# Minibinder contacts on an antibiotic biosynthesis monooxygenase

The target was an antibiotic biosynthesis monooxygenase from *Nocardioides bruguierae*.

Target sequence: MTDTRPADAENVVLRGTLTAPDAQVATLVETHMPRHVELSLAEPGCLHFEVTPAAAPLTWELSERFVDTAAFRAHQARGAASEWATVSALLSEDFRITGLTD

Starting binder: MPELTAKEKAEAIRAAIREALRRNDTPRDAARDIVFAYFELGMEPELFKEIVEEEGKSDPKAREVFEPLENYV

Predicted structure:
Amino acid sequence: MTDTRPADAENVVLRGTLTAPDAQVATLVETHMPRHVELSLAEPGCLHFEVTPAAAPLTWELSERFVDTAAFRAHQARGAASEWATVSALLSEDFRITGLTD
Amino acid sequence: MPELTAKEKAEAIRAAIREALRRNDTPRDAARDIVFAYFELGMEPELFKEIVEEEGKSDPKAREVFEPLENYV
């Protein structure tokens, strides 16, 4: 393989937090997040997808990396069609995204 | 009670959406009630999304409640 990847320069990186408004919604997150992580990691352009409980209550830290903008948009489209979208609509989001070209 | 048909679930969720909008002052609280009703009914996500979009066309309050469902991580 002679290909030298420009991959890191094209990567989309998302970092931040999700916060549930209460414990009942947090239970929904705990129920549905594992499948969302599993499906995200199975996406062809997903390089990293990690969700961990934060120190703050009802809060998770997100760390995501995709090969390029198209991969990130495909991820968003799959998520929008999934049950995860229904749960995540209840969450407060605080994200930083880098690398988008669109 | 036997499992509801897709049509019966659709009728139930429309009623739940309308009740949540009537009962709650904020879009976030209405969304919470609706999402819990959705999971209680066990209906297909695509049907739920379709119904949510239909309700949003007829009621500005419903649209405000459901707009966040379009943002995903």
């Amino acid at each position: 393989m002679t290909d030298t990847r420009p991959a890191d320069a094209e990567n989309v990186v998302l970092r931040g937090t999700l916060t549930a408004p209460d414990a009942q919604v947090a239970t929904l997150v705990e129920t549905h997040m594992p499948r969302h992580v599993e499906l995200s990691l199975a996406e062809p352009g997903c390089l990293h997808f990690e969700v961990t409980p934060a120190a703050a209550p009802l809060t998770w830290e997100l760390s995501e990396r995709f090969v390029d903008t198209a991969a990130f948009r495909a991820h968003q489209a799959r998520g929008a069609a999934s049950e995860w979208a229904t749960v995540s609509a209840l969450l407060s989001e605080d994200f930083r995204i880098t690398g988008l070209t669109d | 009670m036997p499992e509801l048909t897709a049509k019966e679930k659709a009728e139930a969720i429309r009623a739940a959406i309308r009740e949540a909008l009537r009962r709650n002052d904020t879009p976030r609280d209405a969304a919470r009630d609706i999402v819990f009703a959705y999971f209680e009914l066990g209906m297909e996500p695509e049907l739920f999304k379709e119904i949510v979009e239909e309700e949003g066309k007829s009621d500005p309050k419903a649209r405000e409640v459901f707009e966040p469902l379009e943002n995903y991580v």

All structures were predicted, and each swap's effect was judged from a computed score for the interface, with nothing measured.

## The binder's second helix

The binder swap V35E was far inferior to the starting design by the score. Valine had rested against the target's T86 and L90, whereas the mutant could not be placed on the target with confidence. Burying a charge on this largely nonpolar patch was probably too costly.

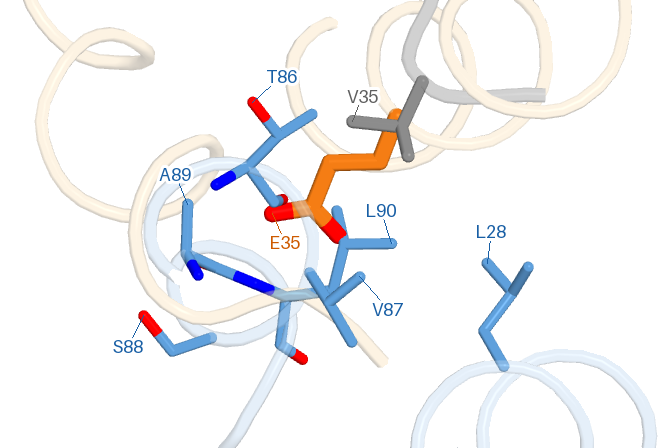
V35E laid onto the earlier design's pose near target T86 and L90, with the old side chain gray, the new one orange and target residues blue. Only one of the repeated predictions is pictured each time, with dashes for its possible hydrogen bonds; some don't hold up in repeat predictions, and the text doesn't count them.

F39D also scored far below the starting design. Phenylalanine had lain across the target's L28, H32, E83 and V87; with aspartate, no reliable arrangement of the complex emerged. The short acid likely gave up nonpolar contact while bringing a negative charge close to E83.

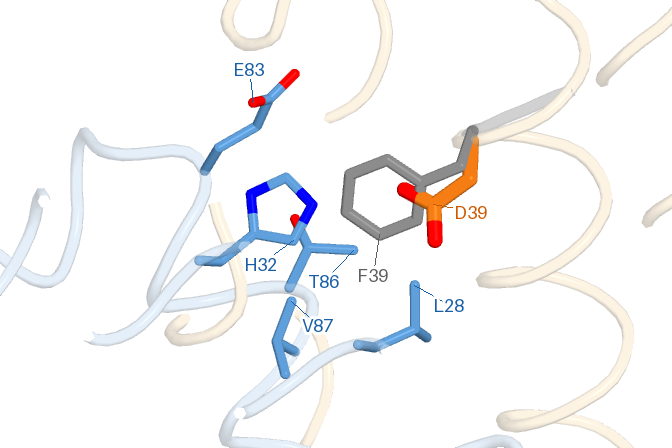
F39D laid onto the earlier design's pose near target L28, H32, E83 and V87.

F39L was inferior by the score, so the starting design remained the current lead. Leucine still met the target's L28 and E83 but lost H32 and V87. It apparently covered less of the site and offered no polar interaction in exchange.

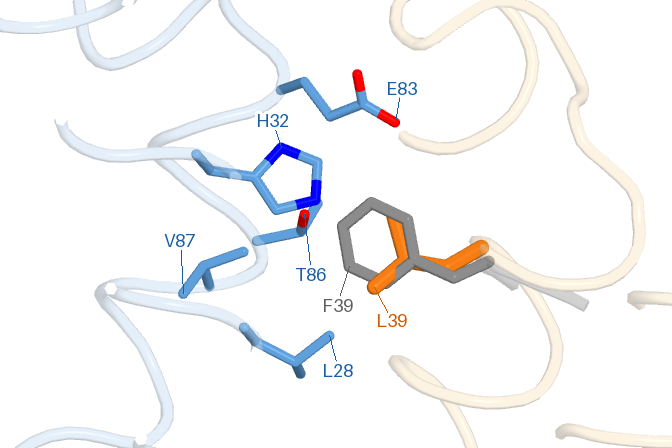
F39L with target L28, H32, E83 and V87.

## The binder's tail and fourth helix

Y72P proved superior by the score and became the current lead. In the binder's terminal loop, tyrosine had lain against the target's G79, while proline reached A80 and A85 too. The binder's P68 also gained contact with target A89, and its L69 with A85. A compact ring that restricts the backbone may have settled the tail against these small residues.

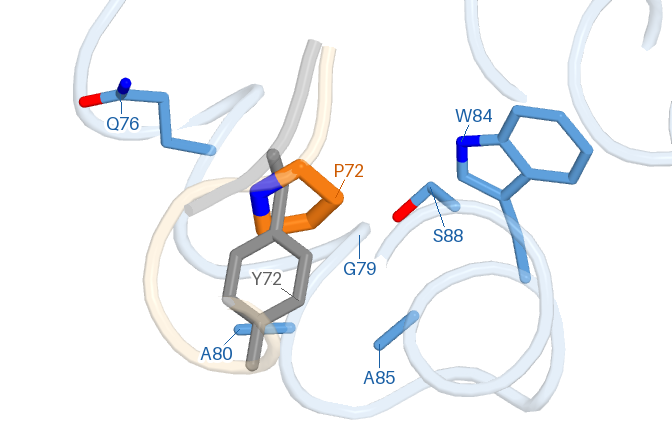
Y72P with target G79, A80 and A85.

The score put V73I below the current lead. The binder's terminal valine had nestled among the target's L14, L18, L62 and F95, with backbone hydrogen bonds to H36 and H75. Isoleucine kept F95 and the H75 bond and met E93, but lost the leucines and the H36 bond. The extra methylene seemed too much for this pocket.

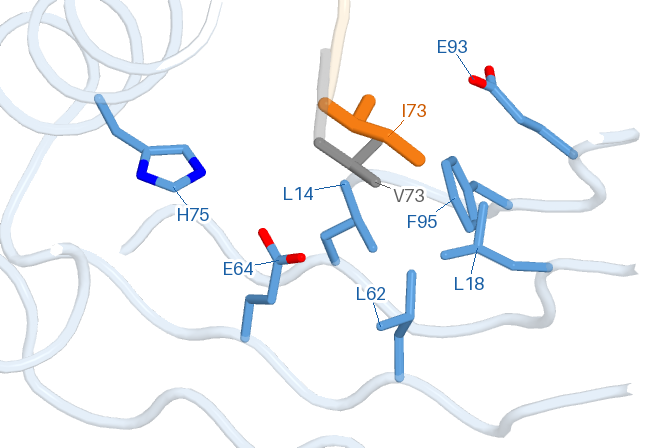
V73I with target L14, L18, L62, H75, E93 and F95.

P72H was likewise inferior. Histidine gave up proline's contacts with the target's G79, A80 and A85 and only grazed Q76, S88 and E93. The binder's F48 and L69 also lost target T86, and its P68 lost A89. As with tyrosine, a larger side chain and freer backbone appeared to seat the tail less well.

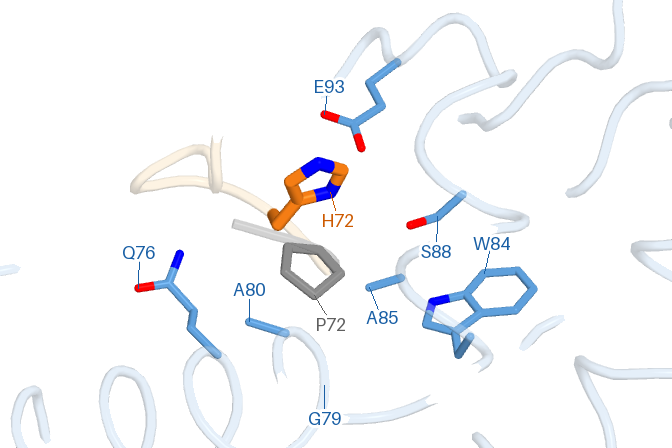
P72H with target Q76, G79, A80, A85, S88 and E93.

E70Q left the score essentially unchanged and was not kept. Glutamate, on the binder's fourth helix, had only brushed the target's Q76 and A80, and glutamine brushed A80 alone. The charge at this marginal position seemed to matter little.

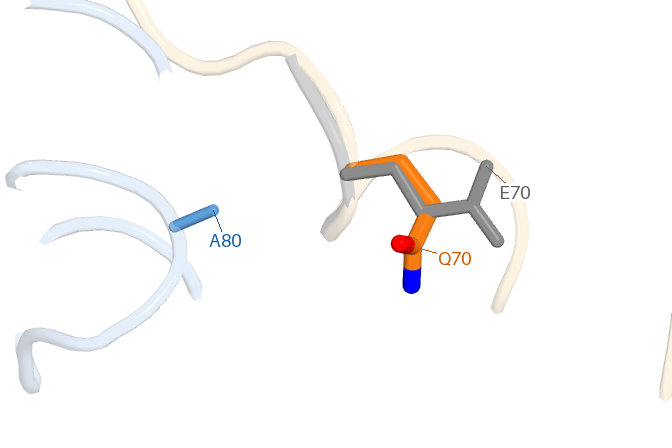
E70Q with target A80.

P68R was far superior by the score, making this mutant the current lead. Proline had simply touched the target's A89; arginine kept that contact and hydrogen bonded to the backbone of A89 and L91. The binder's V73 gained a backbone hydrogen bond to target S88 while losing L14. Arginine's long reach and hydrogen bond donors plausibly suited the carbonyls exposed where this target helix ends.

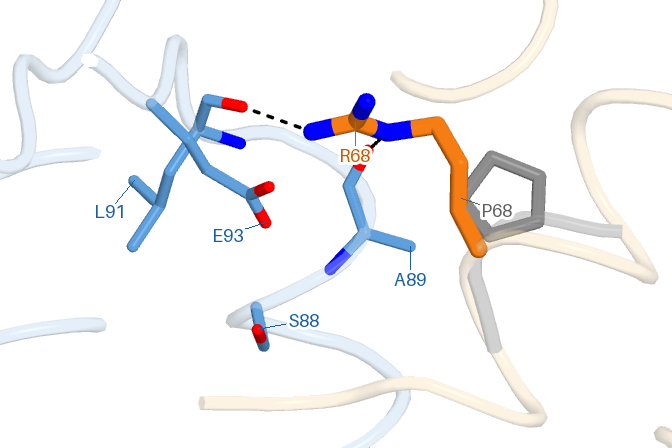
P68R with target S88, A89 and L91.

## Around the target's E83 and T86

F48I fell far below the current lead by the score. Phenylalanine, on the binder's third helix, had leaned on the target's T86, whereas isoleucine held no consistent contact with the target. The binder's F39 gained contact with target E83. These small changes did not explain so large a drop, though the ring may also have supported the binder's own fold.

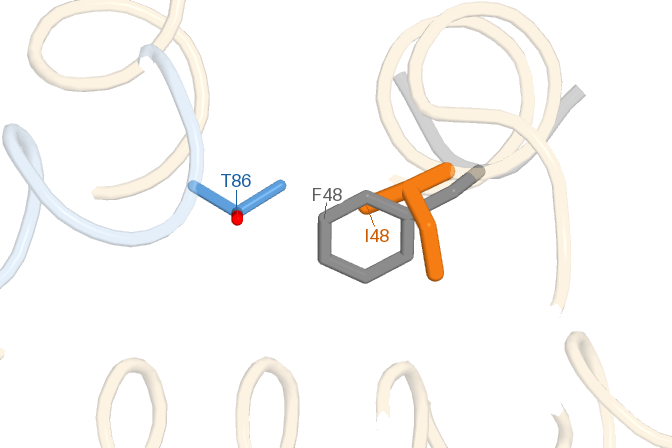
F48I with target T86.

N71L, in the binder's tail, scored about level with the current lead and was set aside. Both side chains merely skimmed the target's Q76 and E93, so leucine probably found little surface to bury. The binder's R28 lost contact with target L90 at no evident cost.

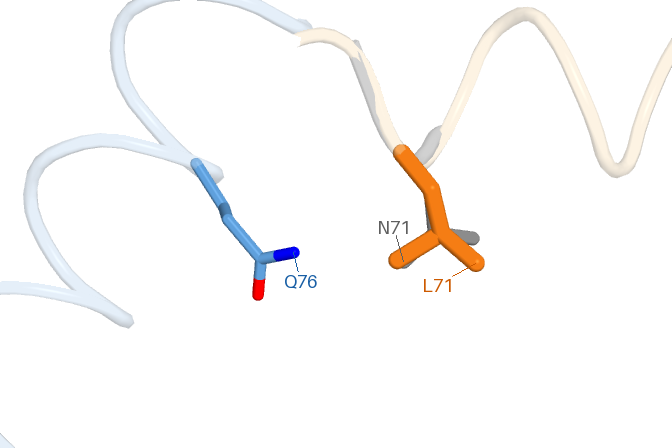
N71L with target Q76.

F39K came out superior and was carried forward. In the current lead, phenylalanine had contacted the target's L28, H32 and T86. Lysine instead formed a salt bridge with E83 and a hydrogen bond to T86, while the binder's Y38 lost its packing against E83. Together with the aspartate and leucine mutants, this suggested that the site rewarded reach and positive charge.

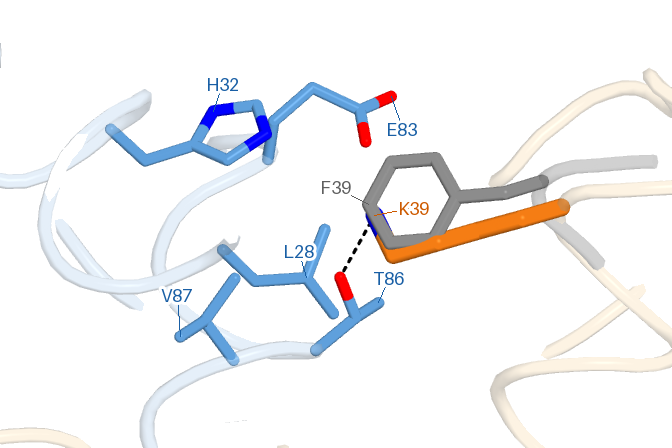
F39K with target L28, H32, E83 and T86.

By the score, P45L was superior as well, and it became the current lead. Proline, on the binder's third helix, had by then no lasting contact with the target. Leucine reached the target's A81 and S82, and the binder's Y38 settled back against E83. The longer nonpolar side chain likely filled a gap at this edge.

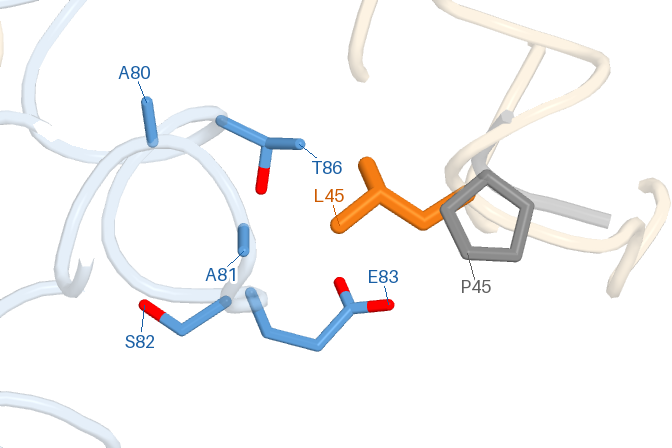
P45L with target A81, S82 and E83.

## The terminal pocket and the patch at target L28

V73A made no real difference to the score, and valine was retained. Valine had contacted the target's L18, L62 and F95, with backbone hydrogen bonds to H75 and S88. Alanine met L18 and E93 and bonded through its backbone to W84 and S88; the binder's F36 also lost target V25. The terminus apparently tolerated a smaller residue, provided its backbone still found partners.

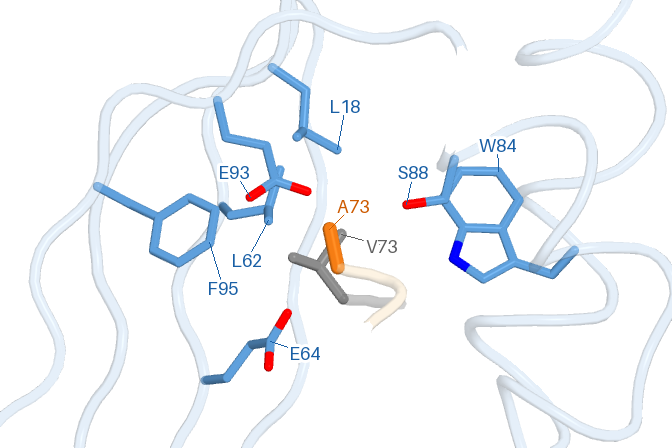
V73A with target L18, L62, W84, S88, E93 and F95.

F36M was on a par with the current lead and was not adopted. On the binder's second helix, phenylalanine had covered the target's Q24, V25 and L28, and methionine kept Q24 and L28. A flexible nonpolar chain seemed an adequate substitute for the ring.

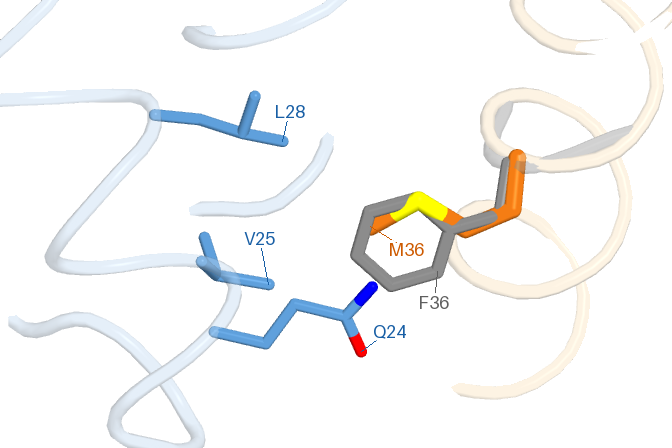
F36M with target Q24, V25 and L28.

## Along the target's A85 to A89

The score rated L69S inferior to the current lead. The binder's leucine had sat against the target's T86 and A89, but serine touched only A85. The binder's L45 lost target A81, and its V73 lost the S88 bond while regaining L14. Serine was probably too small and polar for this surface.

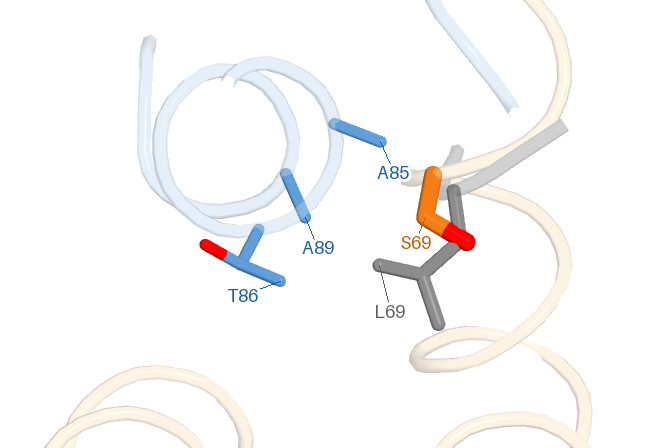
L69S with target A85, T86 and A89.

L69H was far inferior, leaving leucine in place. Histidine kept the target's T86 and A89 and added A85. Elsewhere, the binder's K39 gained a hydrogen bond to target H32, its F48 met T86 and its V73 met L14. However, the binder's Y38 lost target T86, its L45 lost A81 and its R68 lost the L91 bond. The rigid, polar ring may have shifted the interface away from a better fit.

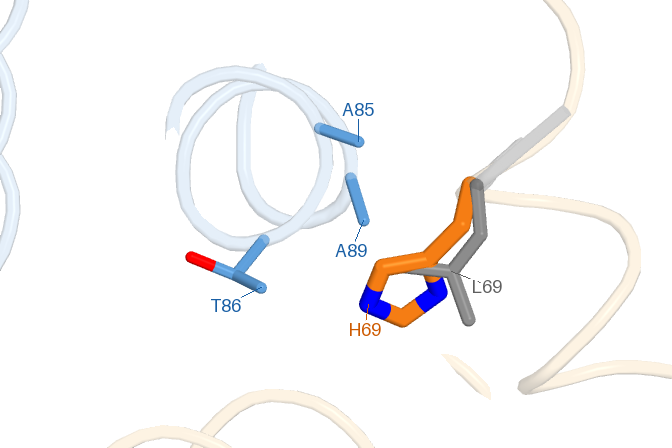
L69H with target A85, T86 and A89.

## The edges of the interface

With R32Y the score held about steady, and the current lead stood. Arginine, on the binder's second helix, had formed a salt bridge with the target's D22 and a hydrogen bond to Q24. Tyrosine hydrogen bonded to both and lay against P21, D22 and V25, while the binder's R28 lost its packing against target S92. The ring's added contact may have offset the lost charge pair.

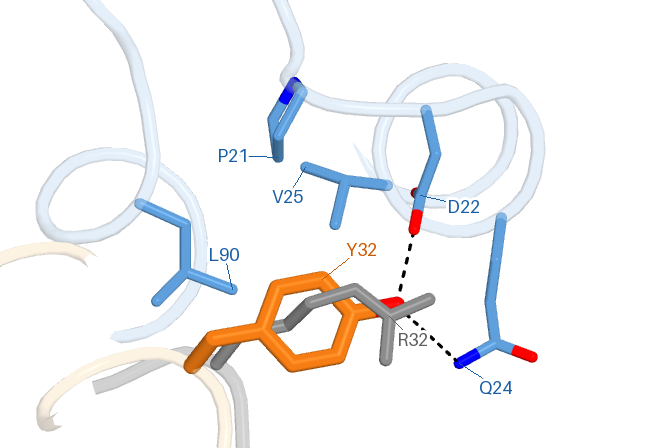
R32Y with target P21, D22, Q24 and V25.

L45I was neither superior nor inferior by the score, so leucine stayed. Leucine had touched the target's A81 and S82, whereas isoleucine touched S82 and T86. Either branched nonpolar side chain seemed able to fill this space.

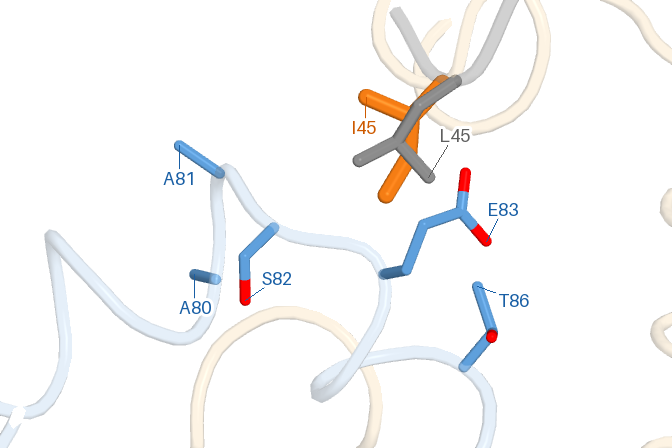
L45I with target A81, S82 and T86.

R28Y scored about the same as the current lead and was not taken up. The binder's arginine had lain against the target's L90 and S92 and hydrogen bonded to S92. Tyrosine contacted P21 and S92 without that bond, which suggested the bond was dispensable here.

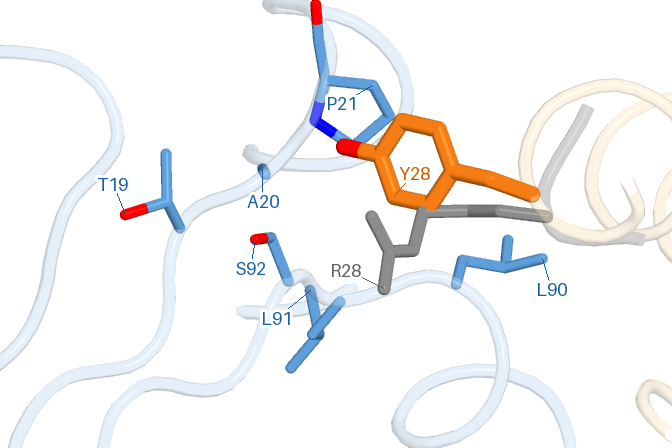
R28Y with target P21, L90 and S92.

## What the target favors

The best design carried F39K/P45L/P68R/Y72P. It was far superior to the starting binder by the score, and its interface was predicted with confidence.

Final binder: MPELTAKEKAEAIRAAIREALRRNDTPRDAARDIVFAYKELGMELELFKEIVEEEGKSDPKAREVFERLENPV

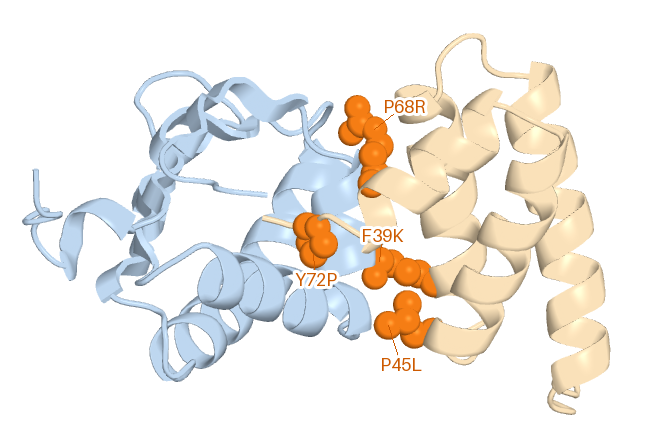
The whole final complex, with the target pale blue, the binder pale orange and the side chains that differ from the start as orange spheres.

The predictions favored a binder that covered the target's T86, A89 and L90 with nonpolar side chains, supplied by V35 and L69. Around that patch they favored long, positive residues: arginine at binder position 68 for the target backbone at A89 and L91, and lysine at 39 for E83 and T86. They also preferred leucine or isoleucine at 45, a compact proline at 72, and valine or alanine at 73 with its backbone hydrogen bonded to the target. Phenylalanine at 48 was worth keeping, although it was not among the final design's predicted contacts.

The predictions left room for methionine at binder position 36, tyrosine at 28 or 32, glutamine at 70 and leucine at 71, each tested alone. They weighed most heavily against acids at 35 or 39, isoleucine at 48 and histidine at 69. They also disfavored leucine at 39, serine at 69, and the bulkier tyrosine or histidine at 72 and isoleucine at 73.